Student: Which surface of the target does this binder cover?

Tutor: The target is a RelE/ParE family toxin from Algoriphagus. The binder, a minibinder of 93 residues, lies over a greasy patch on the target's strands and loops, edged by polar and charged side chains and by the tail of the chain. Every structure here is a computed model, and whether a change helps, hurts or leaves binding alone is also judged by computation, not by experiment.

Student: Here are the two sequences, so we can number along each chain.
The target: MKVVITKQALESLKDTLDFYIKEVGIPKVTVRKIKSNLLASCKKLSSEPFLGQEEPMLSFLNLGHRRIIEGNFKIVYRVVENQVIVTDFFDTRRNPSKTKV
The starting binder, our first baseline: NNADRDRDFDREEYMRKLRKIEEEVKEIMKSGSAENAKIARQILELARKLMKNLDEDDPEFRRKFMKVFFGFRQMKEIFEYEREKEEEELEEQ

This is the structural model for those sequences.
């Protein structure tokens, strides 16, 4: 099954990783490894599209949102028309008042 | 008081974000499919309810805000996915 990562999901990830580099001071090599691990976890969904459990925070939409966990991140996705569509990389430790809308 | 300023700043920040979400949801309701408009109305109602009763001492406040915020982001993804799919179909004709 094809795995597609949306532009918004990539932008959300970039925003968080830039925060790690610029504000937390995490070395770029470490941040690159975090990104690599997240993308590798997305690739697993090509053969195991239902690996993730339903995302409880989004169940009210009734649109089939699932999540898998990699490190401190939720990888949020849907299975639509025989494709896995990854729609967010959510850092579970970030303060929601500090997140871009 | 630093504690008072921090509480006031958090309230203003959440309120500003909720107003921005409300405005963007309204625009999607005007231009979206009937299904997208239904989703947008759900998020709009949740955002307005939270703005009306914004209470930083509510132990469920963070979850309520995240539900609105997360739902809003997913609605935008669905809207963009549908627009891209429609453009692909037109190009194939």
């Amino acid at each position: 099954m094809k795995v597609v990562i949306t532009k918004q999901a990539l932008e959300s990830l970039k925003d968080t990783l830039d925060f790690y580099i610029k504000e937390v001071g995490i070395p770029k090599v470490t941040v690159r490894k975090i990104k690599s691990n997240l993308l590798a976890s997305c690739k697993k969904l090509s053969s195991e599209p239902f690996l993730g459990q339903e995302e409880p925070m989004l169940s009210f939409l009734n649109l089939g949102h699932r999540r898998i966990i990699e490190g401190n991140f939720k990888i949020v996705y849907r299975v639509v028309e025989n494709q896995v569509i990854v729609t967010d990389f959510f850092d579970t430790r970030r303060n929601p008042s500090k997140t871009k809308v | 008081n630093n504690a008072d300023r921090d509480r006031d700043f958090d309230r203003e920040e959440y309120m500003r974000k909720l107003r921005k979400i409300e405005e963007e949801v309204k625009e999607i309701m005007k231009s979206g499919s009937a299904e997208n408009a239904k989703i947008a109305r759900q998020i709009l109602e949740l955002a307005r309810k939270l703005m009306k009763n914004l209470d930083e001492d509510d132990p469920e406040f963070r979850r309520k805000f995240m539900k609105v915020f997360f739902g809003f982001r997913q609605m935008k993804e669905i809207f963009e996915y549908e627009r891209e799919k429609e453009e692909e179909e037109l190009e194939e004709q």

Tutor: Helix 4 of the binder does most of the work. Its F70 sits among the target's M57, L58, V76, D88 and F90, while R73 forms a salt bridge with D88. Helix 2 lies along S97 and V101, and helix 3 reaches F60 and L63.

Student: Start on helix 4, then. What does the substitution F69L do?

Tutor: It is predicted to be advantageous, so F69L joins the baseline. F69 touches the target's T99, K100 and V101; L69 keeps T99 and V101. Nearby, R73 gains a hydrogen bond to the backbone of K100 but loses one to S12, and Y81 gains one to E81. Perhaps a smaller greasy side chain suits this tail better than a bulky ring, though the neighbors' changes may matter as much.

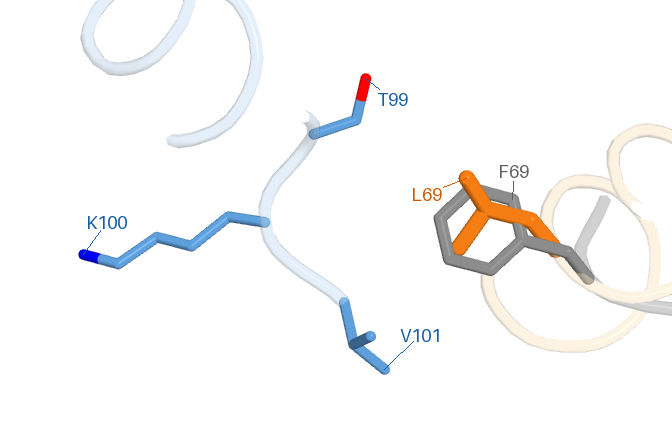
F69L, with the old side chain in gray, the new one in orange and the target's T99, K100 and V101 in blue. These views use one predicted model apiece and draw its polar contacts as dashes; the description keeps to bonds found in a majority of the models.

Student: Helix 3 next: Q42F puts an aromatic ring in place of a polar side chain.

Tutor: That variant is predicted to be tolerated, and the baseline stays put. Q42 makes a hydrogen bond to the backbone of the target's F60; F42 gives that up and rests against F60 instead. One kind of contact probably makes up for the other.

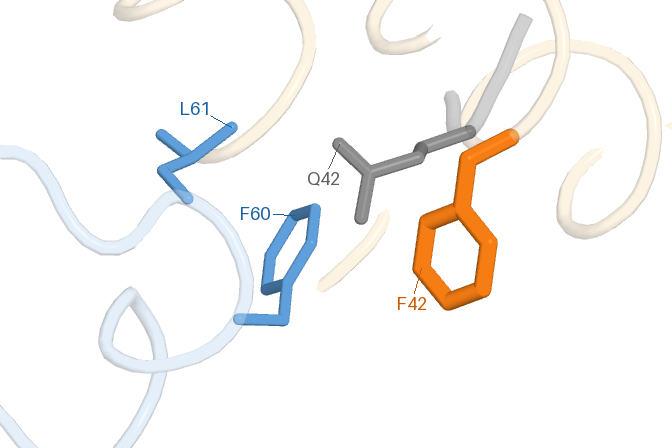
Q42F beside the target's F60 and L61.

Student: And F65V, which trims a ring on helix 4?

Tutor: Predicted to be neutral, so it isn't carried forward. Both F65 and V65 touch the target's P96, so the greasy contact survives the loss of size. Elsewhere K17 and I21 lose V101, while F70 regains D88 and R73 regains S12, a mixed exchange that fits a flat result.

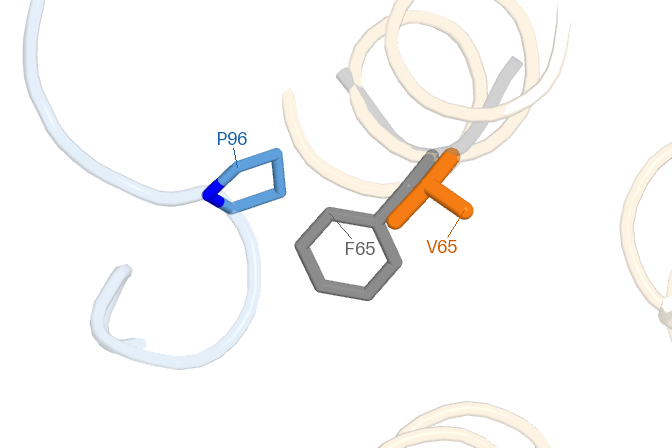
F65V next to the target's P96.

Student: On helix 2, E13V swaps a negative charge for a small greasy side chain. Does that matter?

Tutor: Binding is expected to hold steady, and the baseline is unchanged. E13 lies against the target's S97, and V13 hardly reaches it. K17 also loses its hydrogen bond to the backbone of S97. Apparently neither contact is critical by itself.

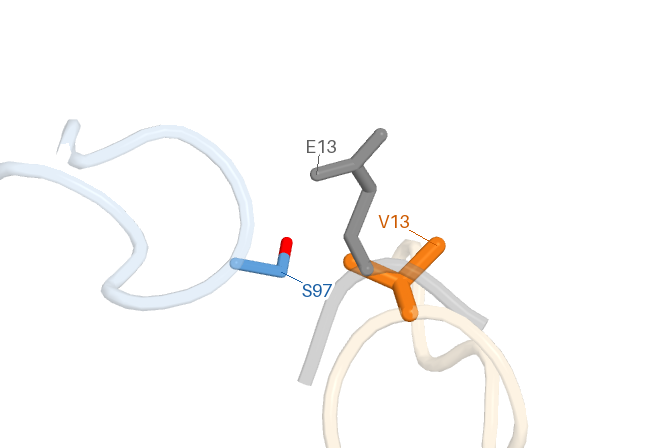
E13V near the target's S97.

Student: Then what about E13Y, a much larger side chain at the same position?

Tutor: This one is predicted to be damaging, and it is dropped. Y13 leaves S97 for the target's K98, K17 loses its hydrogen bond to the backbone of S97, and R62 loses its contact with P96. R73 gains a hydrogen bond to S12. The K17 loss also occurs with valine, which is tolerated, so it can't be the whole story; the tyrosine's bulk may be what disturbs this edge.

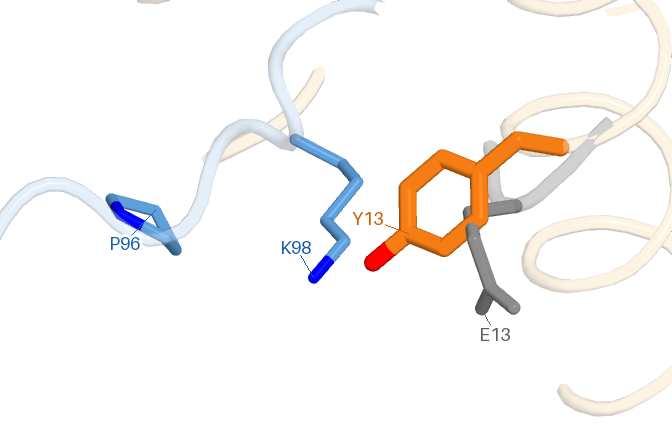
E13Y near the target's P96 and K98, with the old binder laid onto the new pose.

Student: Back to helix 3 with Q42M, a flexible, greasy side chain.

Tutor: It is predicted to be tolerated, with no gain to carry forward. As with phenylalanine, the hydrogen bond to the backbone of F60 gives way to direct contact with F60's side of the patch. R73 also picks up a hydrogen bond to S12. A greasy side chain seems able to stand in for glutamine here.

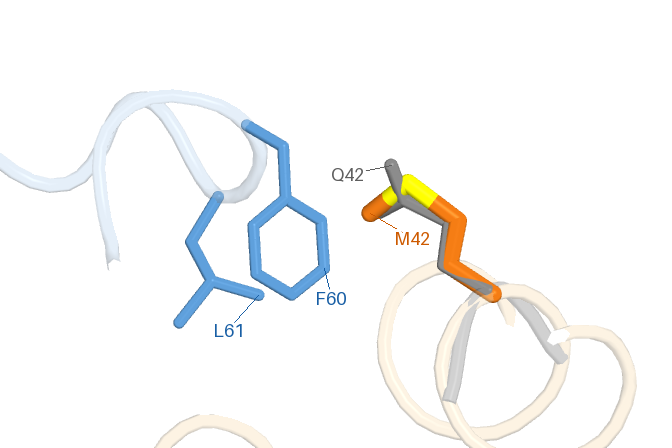
Q42M beside the target's F60 and L61.

Student: R7E reverses a charge on helix 1. Is the target sensitive to that?

Tutor: Not according to the predictions: the variant comes out level with the baseline, which stays. Neither R7 nor E7 holds a lasting contact with the target, which likely explains the indifference. The one shift is on helix 3, where Q42 now touches F60.

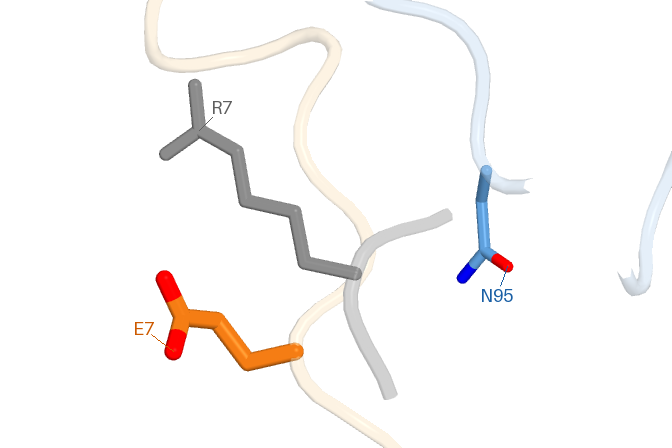
R7E, with the target's N95 the nearest residue drawn.

Student: I39F is on helix 3, trading a branched side chain for a ring.

Tutor: The substitution is predicted to be damaging, so I39 remains. That is surprising from the contacts alone: I39 touches the target's L63, while F39 touches both L61 and L63, and Q42 gains F60. The contacts don't explain the drop; one possibility is that the larger ring fits poorly.

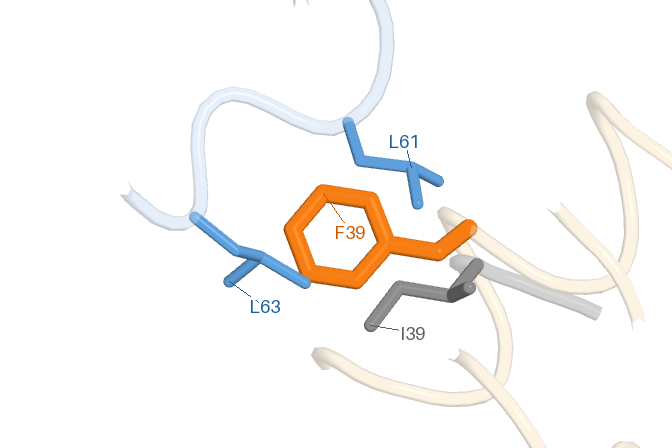
I39F against the target's L61 and L63.

Student: Now helix 2 again, with K20E, another charge reversal.

Tutor: Predicted to be tolerated, and the baseline doesn't move. K20 and E20 both lie against the target's V101. Since V101 is uncharged, the sign of the charge probably counts for little.

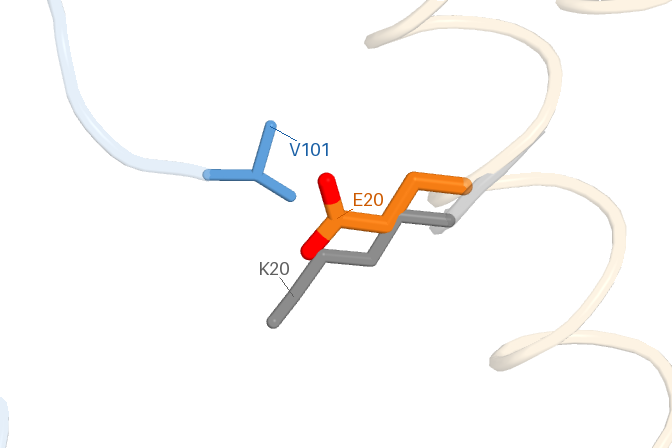
K20E by the target's V101.

Student: N2K adds a positive charge near the start of helix 1.

Tutor: Its predicted effect is nil, and it isn't kept. Neither N2 nor K2 settles against the target, so there is little for the new charge to act on.

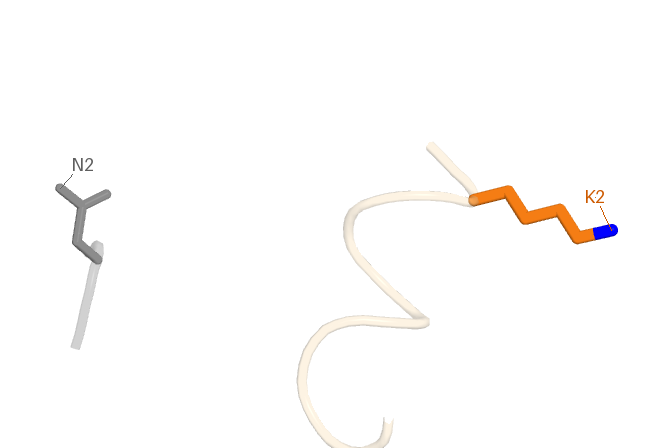
N2K, with the old binder laid onto the new pose and no target residue close enough to draw.

Student: K20R keeps the charge but changes the side chain. Any different from K20E?

Tutor: No, this variant is also predicted to be tolerated, leaving the baseline as it is. R20 loses the contact that K20 makes with the target's V101, yet the prediction doesn't suffer. That contact appears dispensable.

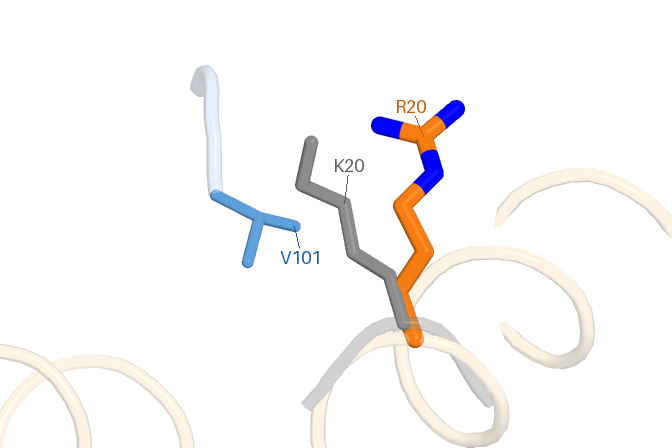
K20R by the target's V101.

Student: And K20Y, which removes the charge and adds a ring?

Tutor: Again the prediction is no real change, and K20 stays. Y20 keeps V101, and Q42 gains contact with F60. Greasy contact at this edge seems to add little.

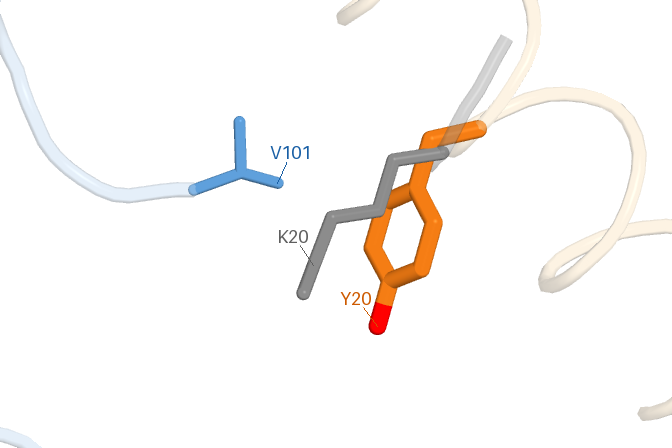
K20Y by the target's V101.

Student: M66Y is closer to the middle of helix 4. What happens there?

Tutor: It is predicted to be tolerated rather than advantageous, so M66 is retained. Both side chains touch the target's M57, F90 and P96. Y66 adds hydrogen bonds to T99 and to the backbone of R94, and R73 gains contact with Q8 and a hydrogen bond to S12. The contacts don't say why these additions bring no predicted benefit.

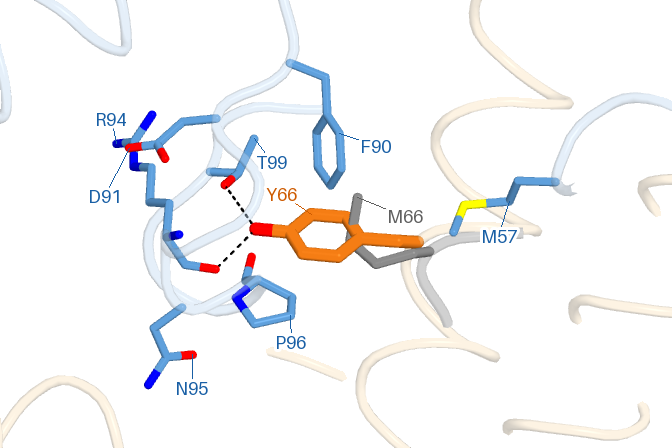
M66Y among target residues including M57, F90, R94, P96 and T99.

Student: G71Y replaces the smallest residue with a large one, also on helix 4.

Tutor: That is predicted to be damaging, and G71 is kept. Glycine only grazes the target's L58, F60 and L61. Y71 touches M57, L58 and F60 and makes a hydrogen bond to the backbone of M57, but helix 3 pays: Q42 loses its hydrogen bond to the backbone of F60, and I43 and L46 lose F60 altogether. The likely reason is that the tyrosine's bulk crowds helix 3 off this patch.

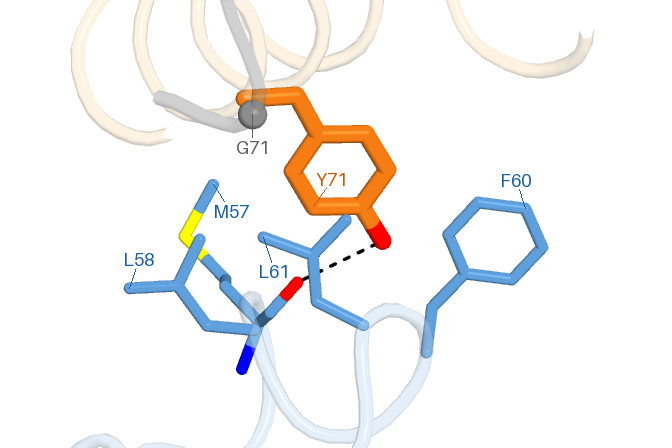
G71Y near the target's M57, L58, F60 and L61.

Student: Further along helix 4, Y81M gives up a ring and a hydroxyl group.

Tutor: The variant is predicted to be tolerated, and the baseline stands. Y81 touches the target's V80 and I85 and makes a hydrogen bond to E81; M81 only brushes I85. These contacts look peripheral, since losing most of them costs nothing clear.

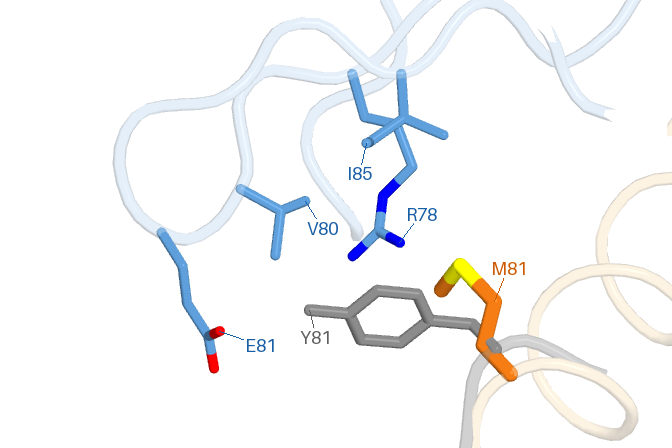
Y81M near the target's R78, V80, E81 and I85.

Student: R5G strips a side chain from helix 1. Does the baseline miss it?

Tutor: Apparently not; R5G is predicted to be neutral and isn't adopted. R5 has no lasting contact with the target. In the variant, the backbone of G5 makes a hydrogen bond to N95, but that doesn't lift the prediction.

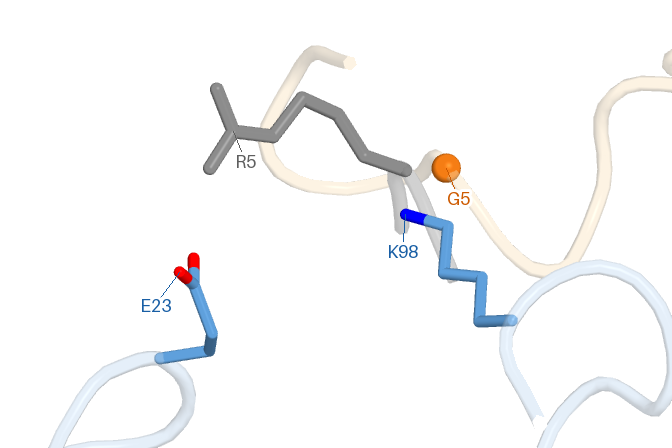
R5G near the target's E23 and K98.

Student: F70M goes to the greasy center of helix 4. Is methionine a fair swap for phenylalanine?

Tutor: Better than fair: it is predicted to be advantageous, and the baseline now carries F70M along with F69L. In the previous baseline, F70 touches the target's M57 and F90. M70 keeps both and adds E55 and L58. Around it, Q42 gains F60, R63 gains M57 and L69 gains F90, while M66 loses M57. A flexible, greasy side chain may follow this uneven patch better than a rigid ring.

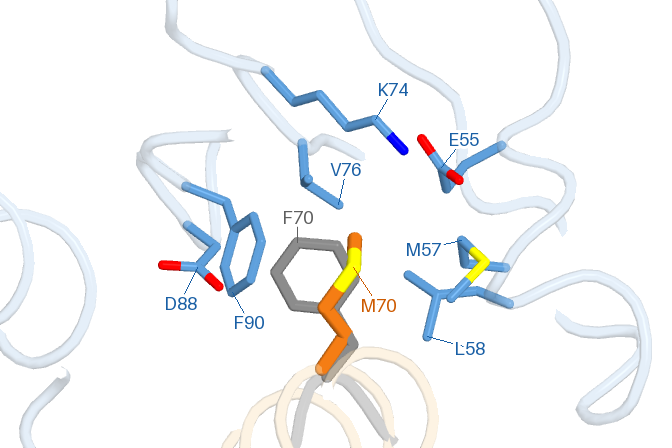
F70M among target residues including E55, M57, L58, D88 and F90.

Student: With that baseline, what does Q42K do?

Tutor: It is predicted to be tolerated, so Q42 remains. K42 keeps both the hydrogen bond to the backbone of F60 and the contact with F60, which fits the flat outcome. Y81 loses its hydrogen bond to E81, a contact that Y81M also gives up without clear cost.

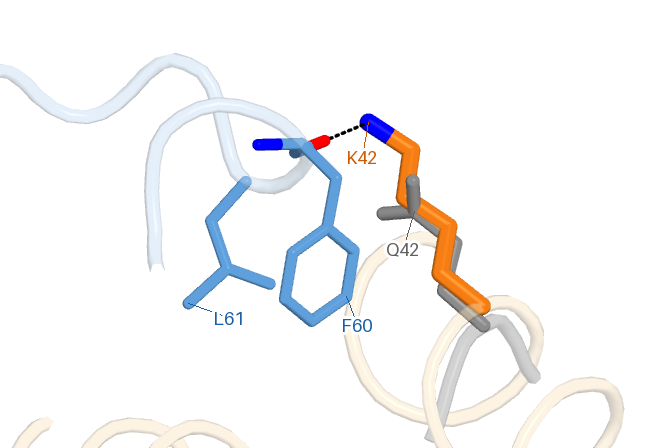
Q42K beside the target's F60 and L61.

Student: And M70D, a negative charge at that central position?

Tutor: It is predicted to be severely damaging, and M70 stays. D70 keeps M57 but loses E55, L58 and F90, and it sits close to D88, which has the same charge. R62 also loses hydrogen bonds to the backbone of T92 and R94, and L69 loses F90. Putting a charge in a greasy patch, near a like charge, is the probable cause.

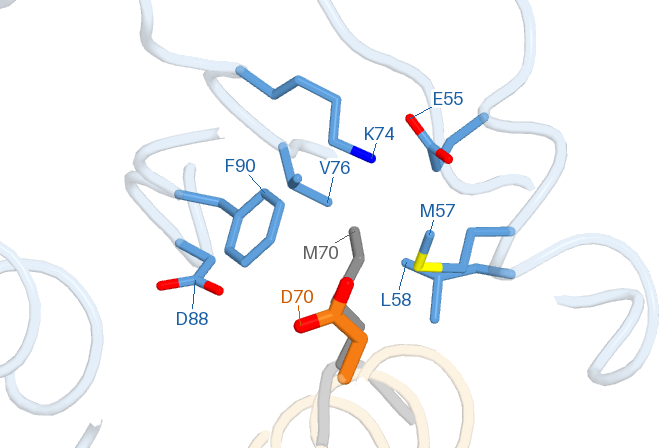
M70D among target residues including E55, M57, L58, D88 and F90.

Student: So which design comes out on top?

Tutor: The start plus F69L and F70M, predicted to be far better than the start, with a confidently modelled interface.
The final binder: NNADRDRDFDREEYMRKLRKIEEEVKEIMKSGSAENAKIARQILELARKLMKNLDEDDPEFRRKFMKVLMGFRQMKEIFEYEREKEEEELEEQ

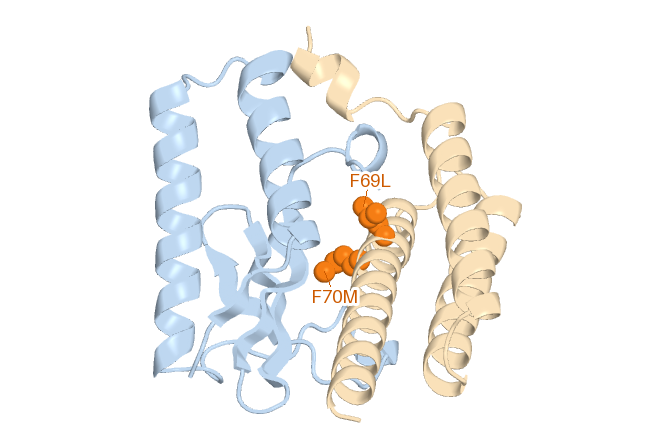
The whole final complex, with the target in pale blue, the binder in pale orange and the side chains that differ from the start as orange spheres.

Student: What, then, does this target want from a binder?

Tutor: The predictions favor a greasy core on helix 4. Position 70 faces M57, L58 and F90 and wants a flexible, uncharged side chain: methionine beats phenylalanine, and aspartate fails badly. At 69, leucine is favored over phenylalanine beside T99 and V101. Positions 65 and 66 touch P96 or F90 and accept a change of greasy or aromatic side chain.

Size needs watching where helices 3 and 4 meet the F60 to L63 stretch. Keep glycine at 71 and isoleucine at 39, since the larger rings tried there are predicted to hurt. Position 42 is forgiving: glutamine, phenylalanine, methionine and lysine all reach F60.

At the edge, 13 accepts valine but not tyrosine, and 20 takes any side chain tried. Positions 2, 5 and 7 have little influence in the swaps tested, and 81 can lose its ring.

Polar partners matter too, though less certainly. In the final model R73 pairs with D88, E77 makes hydrogen bonds to T6 and Q8, and Q74 does so to H65 and T87. None of these three is substituted here, so keeping them is a sensible inference, not a tested lesson.